# Fitting a nanobody to a phage tail assembly protein

The surface this nanobody covers is mostly helical, with a short connecting loop and a mix of hydrophobic and charged side chains. It belongs to a phage tail assembly protein from Enterobacteriaceae.

Target sequence: MEAFLDSMIIPLSRPYTIDGVEYSELTMYEPKLRDKILFSKDKGDIEEKSARMMARLLNVSEQALYDLPACDYSRIEEAFNELVKTPTERKPIFS

Starting nanobody: EVQLVESGGGLVQPGRSLTLSCAASGFTGSFFPMGWYRQAPGKQRELVAAIIGIYYNYADSVKGRFTISRDNAKNSIYLQMNSLRPEDTALYYCAAHVTGNGPRTYWGQGTQVTVSS

Predicted structure:
């Protein structure tokens, strides 16, 4: 299991409380065909569709993402871009 | 300064094809997500096609006729529009969400597509 075979840990810039639990990091799971299908059927604006997919992959509510600092949401987007590559092409993007 | 420049619009007859291009410049991050919107006279702007990573989404009215694609080397997205209909007549806008410095959506000036006999 080299860097991230089926998930990626995303360190947050500061602790964040979601549903009464404090997190200093989130875990994004590798997108599957189900996620592609759900995205293709989504009818929101671009940003809403993106946030809904990210929330599903992180297993958090959409509302929790709307409350994140922009810099932390950007980290989430970059993690998604890595996880859609084959495992051998993925690079660590967080120190 | 981030800029999006659309091109490829024009006047075409029904049933013909056009390819729209959107070139992005002036940024240091990745675009995420990107897409095409259109606005017909007297109507609200509507999403036509979106791309996030390698995943695509289309409005029902264009599914099967339009294809969105991306060229990362050129920081560009395209919209291949086949089997054009008069109801596709609109001003088409490229939109992009730039990562790196927080979420921000950028819009191009638009390119006119007119489909008429």
């Amino acid at each position: 299991m080299e860097a991230f075979l089926d998930s990626m840990i995303i360190p947050l810039s500061r602790p964040y409380t979601i549903d009464g639990v404090e997190y200093s990091e989130l875990t994004m799971y590798e997108p599957k065909l189900r996620d592609k299908i759900l995205f293709s059927k989504d009818k929101g604006d671009i940003e809403e569709k993106s946030a809904r997919m990210m929330a599903r992959l992180l297993n958090v509510s959409e509302q929790a993402l709307y409350d994140l600092p922009a810099c932390d949401y950007s980290r989430i987007e970059e993690a998604f871009n890595e996880l859609v590559k084959t495992p051998t092409e993925r690079k660590p993007i967080f120190s | 300064e981030v800029q999006l420049v659309e091109s490829g619009g024009g006047l075409v007859q029904p049933g013909r094809s056009l390819t729209l291009s959107c070139a992005a410049s002036g940024f240091t991050g990745s675009f995420f997500p990107m897409g095409w919107y259109r606005q017909a006279p007297g109507k609200q702007r509507e999403l036509v096609a979106a791309i996030i990573g390698i995943y695509y989404n289309y409005a029902d009215s264009v599914k099967g006729r339009f294809t969105i694609s991306r060229d990362n080397a050129k920081n560009s997205i395209y919209l291949q529009m086949n089997s054009l209909r008069p109801e596709d007549t609109a001003l088409y806008y490229c939109a992009a969400h730039v990562t790196g410095n927080g979420p921000r959506t950028y819009w191009g000036q638009g390119t006119q597509v007119t489909v008429s006999s």

Every structure and verdict here is a computer prediction, and none is an experimental measurement. Each mutant carries one replacement in the nanobody and is compared with the current lead, the best design up to that point. Residues are numbered sequentially along each chain, without an antibody numbering scheme.

## 1. What does P33L do in CDR1?

Result: The modelled interface is essentially unchanged, so proline stays. P33 rests against target I46 and S50, while leucine reaches only I46. Small gains and losses elsewhere may cancel out: binder I52, for example, picks up target I46 but lets go of M53.

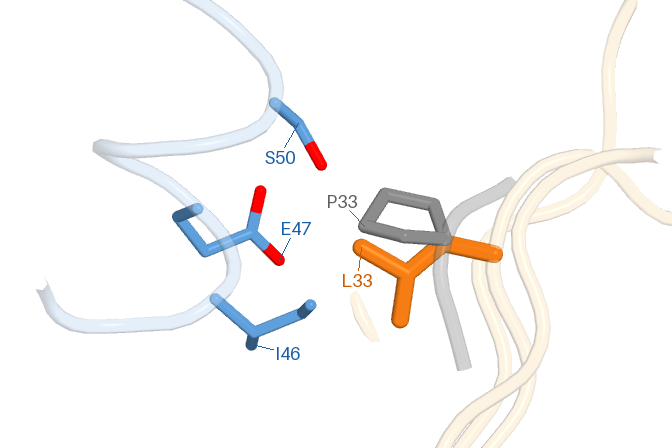
P33L near target I46, E47 and S50, with the old side chain gray, the new one orange and target residues blue. Only one of the repeated predictions is pictured each time, with dashes for its possible hydrogen bonds; the discussion ignores those that don't recur across predictions.

## 2. How does G35H fare?

Result: The calculation disfavors it. Binder G35 only grazes target I46, and with histidine the nanobody cannot be placed reliably. A ring may need more space than this CDR1 position offers.

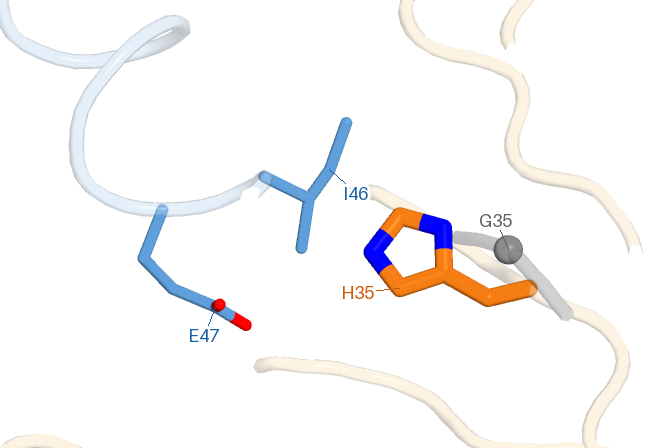
G35H beside target I46 and E47.

## 3. Does A95W suit the base of CDR3?

Result: The modelled interface deteriorates. Binder A95 lies just within reach of target I46, and the tryptophan mutant has no dependable predicted arrangement. Crowding is again a plausible cause.

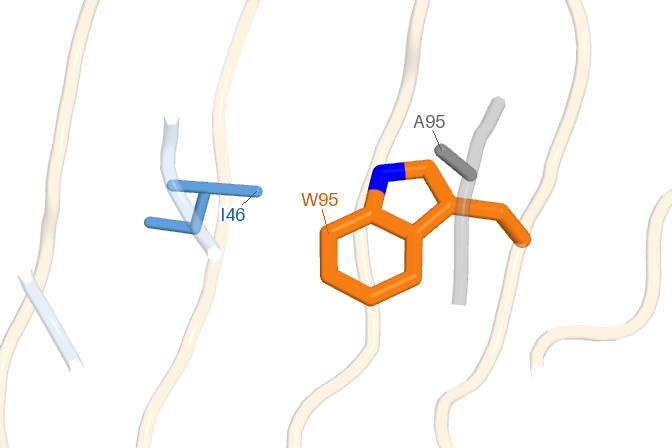
A95W with target I46.

## 4. What follows from A50W in CDR2?

Result: This mutant is disfavored. The methyl group of binder A50 sits directly against target I46. Tryptophan leaves the docking uncertain, perhaps because it disturbs that close fit.

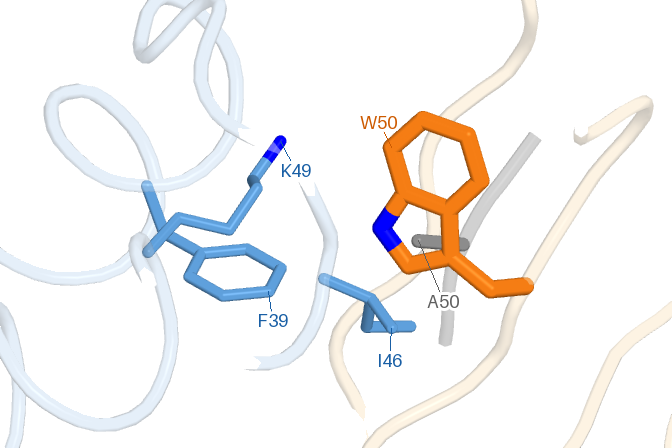
A50W near target F39, I46 and K49.

## 5. How does the interface respond to I52H?

Result: It deteriorates in the model. Binder I52 nestles among target F39, S50, M53 and F80, a largely hydrophobic patch. The histidine mutant yields no trustworthy geometry, but its polar ring probably suits these neighbors less well than a branched hydrocarbon.

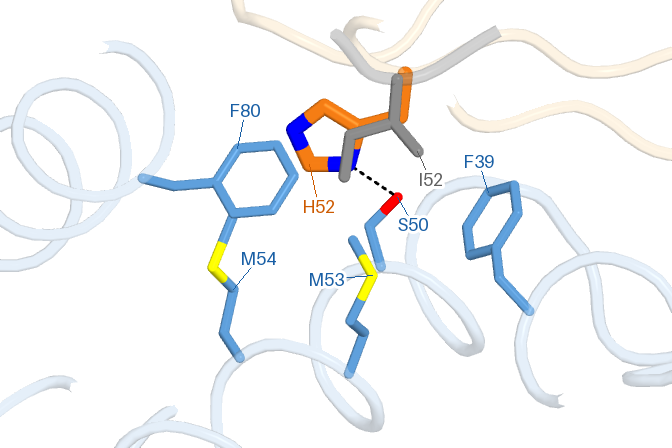
I52H among target F39, S50, M53, M54 and F80.

## 6. What is the effect of Y55R?

Result: Arginine is disfavored by the calculation. Binder Y55 lies across target P31, D35, K36, F39, M53 and F80. The mutant's placement is unclear, though it likely suffers from giving up an aromatic ring and bringing positive charge toward target K36.

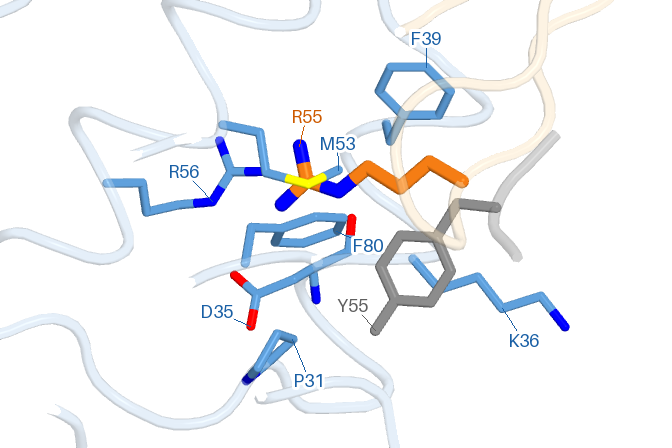
Y55R laid onto the earlier design's pose, with target P31, D35, K36, F39, M53, R56 and F80.

## 7. Does P33W suit CDR1?

Result: The modelled interface improves, and P33W joins the current lead. Tryptophan keeps proline's contact with target I46 and exchanges S50 for E47. Binder F32 now meets target S50, and binder Y37 hydrogen-bonds to target D45, although binder Y55 and N57 shed some contacts. The broad ring may cover this stretch of helix better than proline or leucine can.

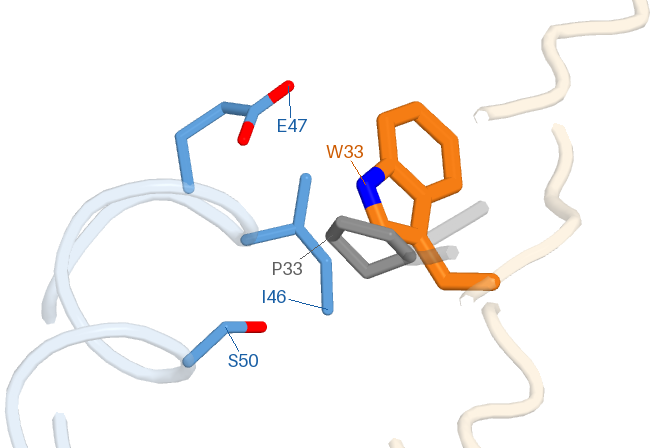
P33W beside target I46, E47 and S50.

## 8. What does T99K do in CDR3?

Result: The calculation strongly disfavors it. Binder T99 leans on target E77, so lysine might seem a natural partner, yet the mutant has no reliable docking. Threonine's compact shape may matter more here than opposite charges.

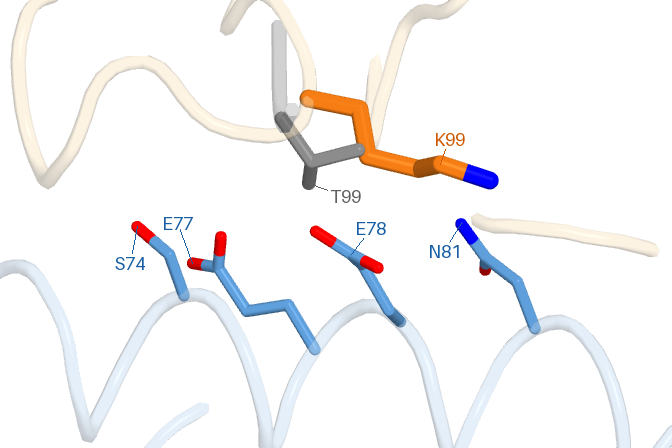
T99K near target S74, E77, E78 and N81.

## 9. How does N57Q compare?

Result: The calculation has no real preference, and asparagine stays. Both amides hydrogen-bond to target K49, and the longer glutamine also rests against it. That gain may be offset by losing the hydrogen bond from binder Y37 to target D45 and the salt bridge from binder D60 to target K43.

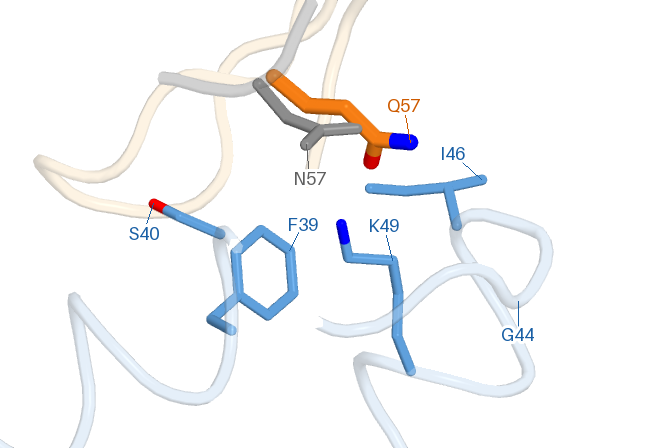
N57Q with target F39, S40, G44, I46 and K49.

## 10. Does I52P suit CDR2?

Result: The modelled interface deteriorates sharply. Isoleucine fits against target F39, S50, M53 and F80, whereas the proline mutant cannot be positioned with confidence. Proline has less reach and no backbone NH, so it may disrupt both the packing and the shape of CDR2.

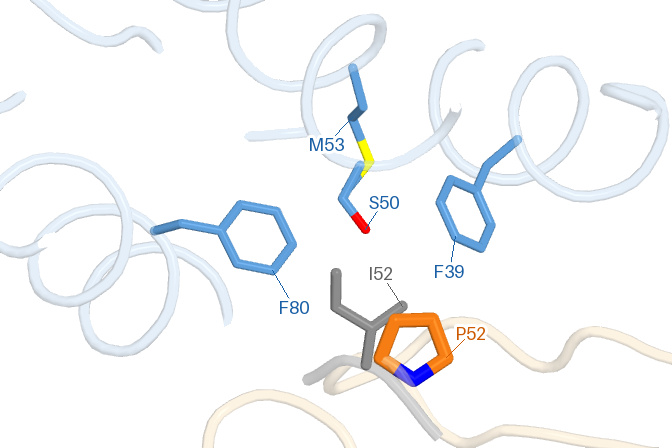
I52P among target F39, S50, M53 and F80.

## 11. What happens with F31Q?

Result: The replacement is disfavored. Binder residue 31 hydrogen-bonds to target N81 through its backbone with either side chain, so the contacts do not explain the decline.

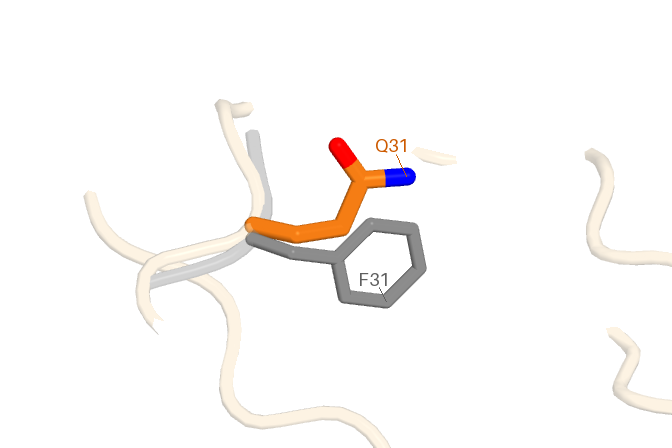
F31Q, with no target residue close enough to draw.

## 12. What happens with Y56P?

Result: The calculation favors it, and the current lead becomes P33W+Y56P. Tyrosine has no consistent contact with the target, and proline only brushes target F39 and S40. Next door, however, binder N57 gains hydrogen bonds to the target backbone at F39 and D42. Proline may help by holding the loop in a suitable shape.

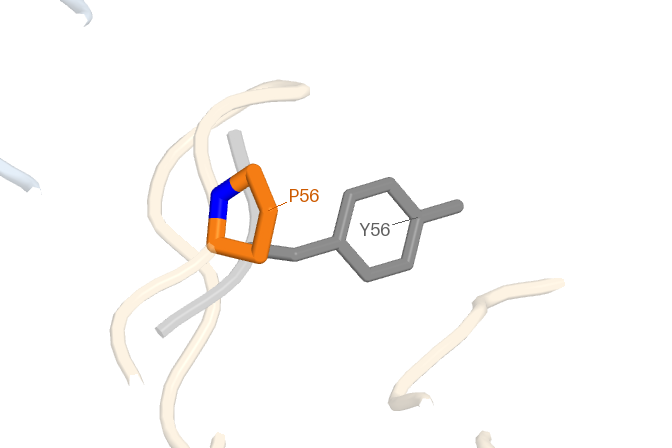
Y56P, with no target residue near enough to show.

## 13. How does W33D fare?

Result: The modelled interface deteriorates badly, so tryptophan stays. W33 covers target I46, while aspartate finds no lasting partner, and binder A50 loses its contact with I46 too. A short, negative side chain is probably a poor match for that hydrophobic residue and the acidic target E47 beside it.

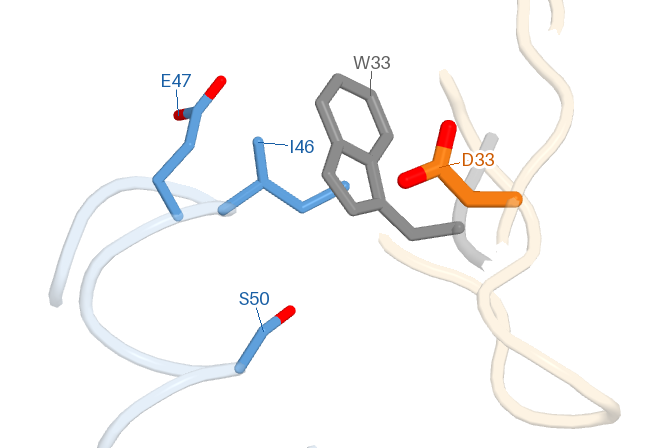
W33D near target I46, E47 and S50.

## 14. What does I52P do alongside P56?

Result: It is again strongly disfavored. In the current lead, isoleucine still meets target F39, S50, M53 and F80, and proline again leaves the complex poorly defined. Proline's benefit at binder position 56 evidently depends on its location.

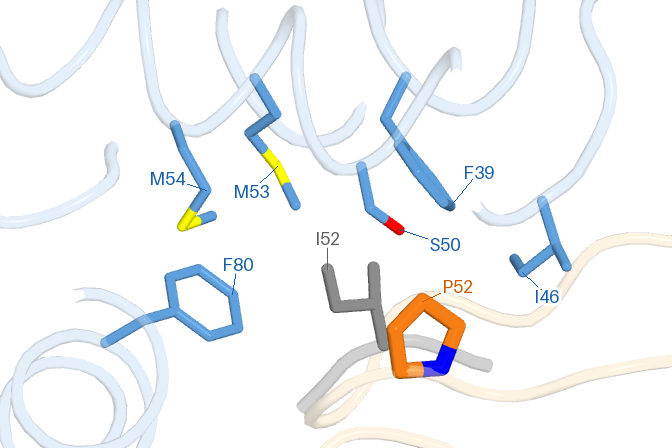
I52P with target F39, I46, S50, M53, M54 and F80.

## 15. What is the effect of I54V?

Result: The modelled interface holds about level, and isoleucine is retained. Binder I54 only skims target V84, and the shorter valine makes no regular contact. There seems to be little packing to lose here.

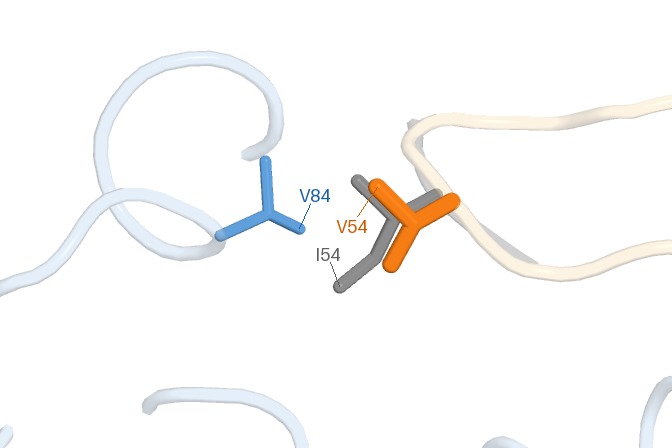
I54V beside target V84.

## 16. How does Y55R fare in the current lead?

Result: The calculation disfavors it heavily. Tyrosine touches target P31, K36, F39, M53 and F80, but arginine keeps only K36, putting like charges together. Binder N57 also loses its hydrogen bonds to the target backbone. New hydrogen bonds from binder W33 and H97 to target E47 apparently cannot compensate.

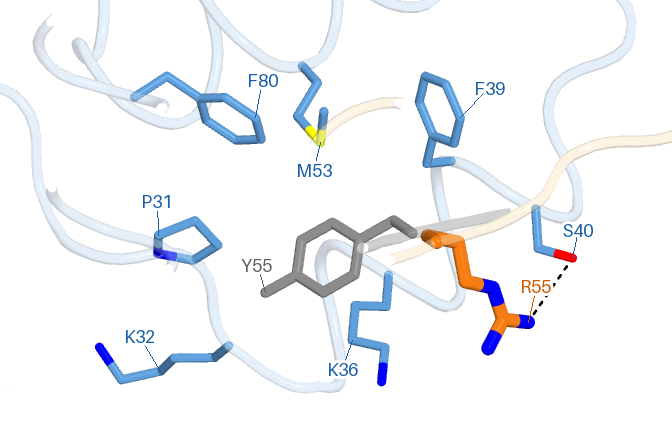
Y55R among target P31, K32, K36, F39, S40, M53 and F80.

## 17. How does N57S compare?

Result: The modelled interface improves, and N57S is carried forward. Serine gives up asparagine's hydrogen bonds to the target backbone at F39, S40 and D42, but keeps the one to K49 and tucks against F39 and S40. Binder Y37 regains its bond to target D45, while binder Y55 slips off target F39. Since glutamine made little difference in an earlier lead, a smaller polar group may simply fit better.

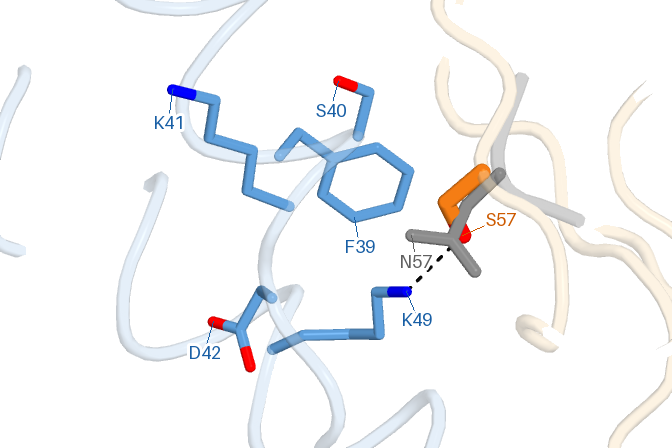
N57S near target F39, S40, K41, D42 and K49.

## 18. What does A50W do alongside S57?

Result: The modelled interface deteriorates severely, and alanine stays. Alanine touches only target I46, whereas tryptophan also reaches D45 and K49. Meanwhile, binder W33 parts from target E47, binder Y37 from target D45, and binder S57 from target S40. The large ring seems to make its contacts at its neighbors' expense.

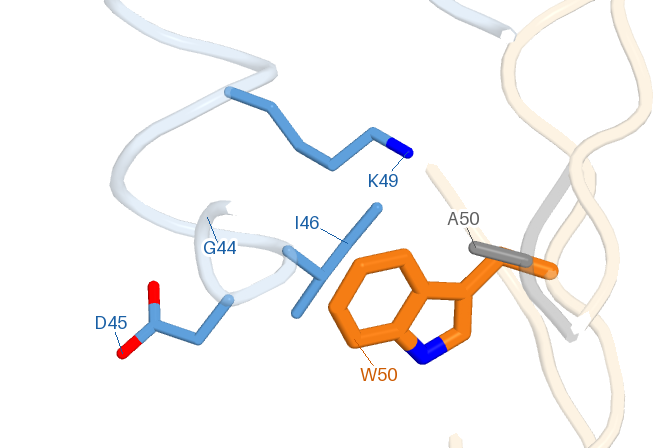
A50W with target G44, D45, I46 and K49.

## The resulting design

The best design overall is P33W+Y56P+N57S. The calculation favors it over the start by a wide margin and predicts its interface with confidence.

Final nanobody: EVQLVESGGGLVQPGRSLTLSCAASGFTGSFFWMGWYRQAPGKQRELVAAIIGIYPSYADSVKGRFTISRDNAKNSIYLQMNSLRPEDTALYYCAAHVTGNGPRTYWGQGTQVTVSS

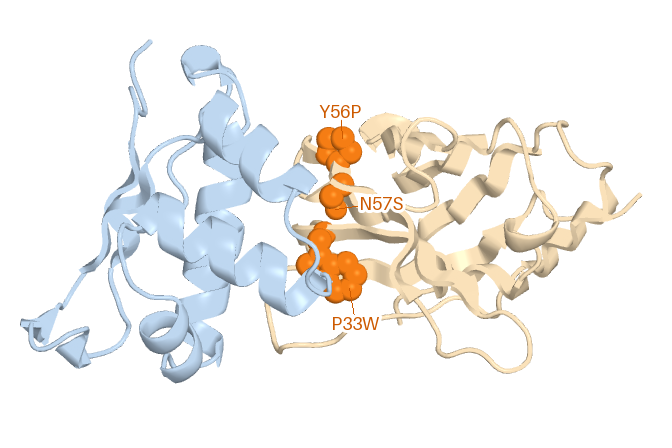
The whole final complex, with the target pale blue, the binder pale orange and the side chains of P33W+Y56P+N57S as orange spheres.

## What does this target want from a binder?

The predictions favor hydrophobic cover for target I46, supplied by binder W33, L47 and A50. Size matters here: a broad aromatic ring suits binder position 33, while positions 35, 50 and 95 do better with glycine or alanine than with the rings tried. Around target F39, M53 and F80, the preferred binder residues are a branched hydrophobic I52 and an aromatic Y55, with F32 also reaching target F80.

Next to these, the calculation favors proline at binder position 56 and a small polar serine at 57 facing target K49. It also prefers binder F31 to glutamine, and the compact T99 against target E77 and E78. Polar links complete the modelled interface, including binder Y37 to target D45, binder D60 to target K43 and binder H97 to target E77.

On the binder, the predictions argue against aspartate at 33, added bulk at 35, 50 or 95, histidine or proline at 52, arginine at 55 and lysine at 99.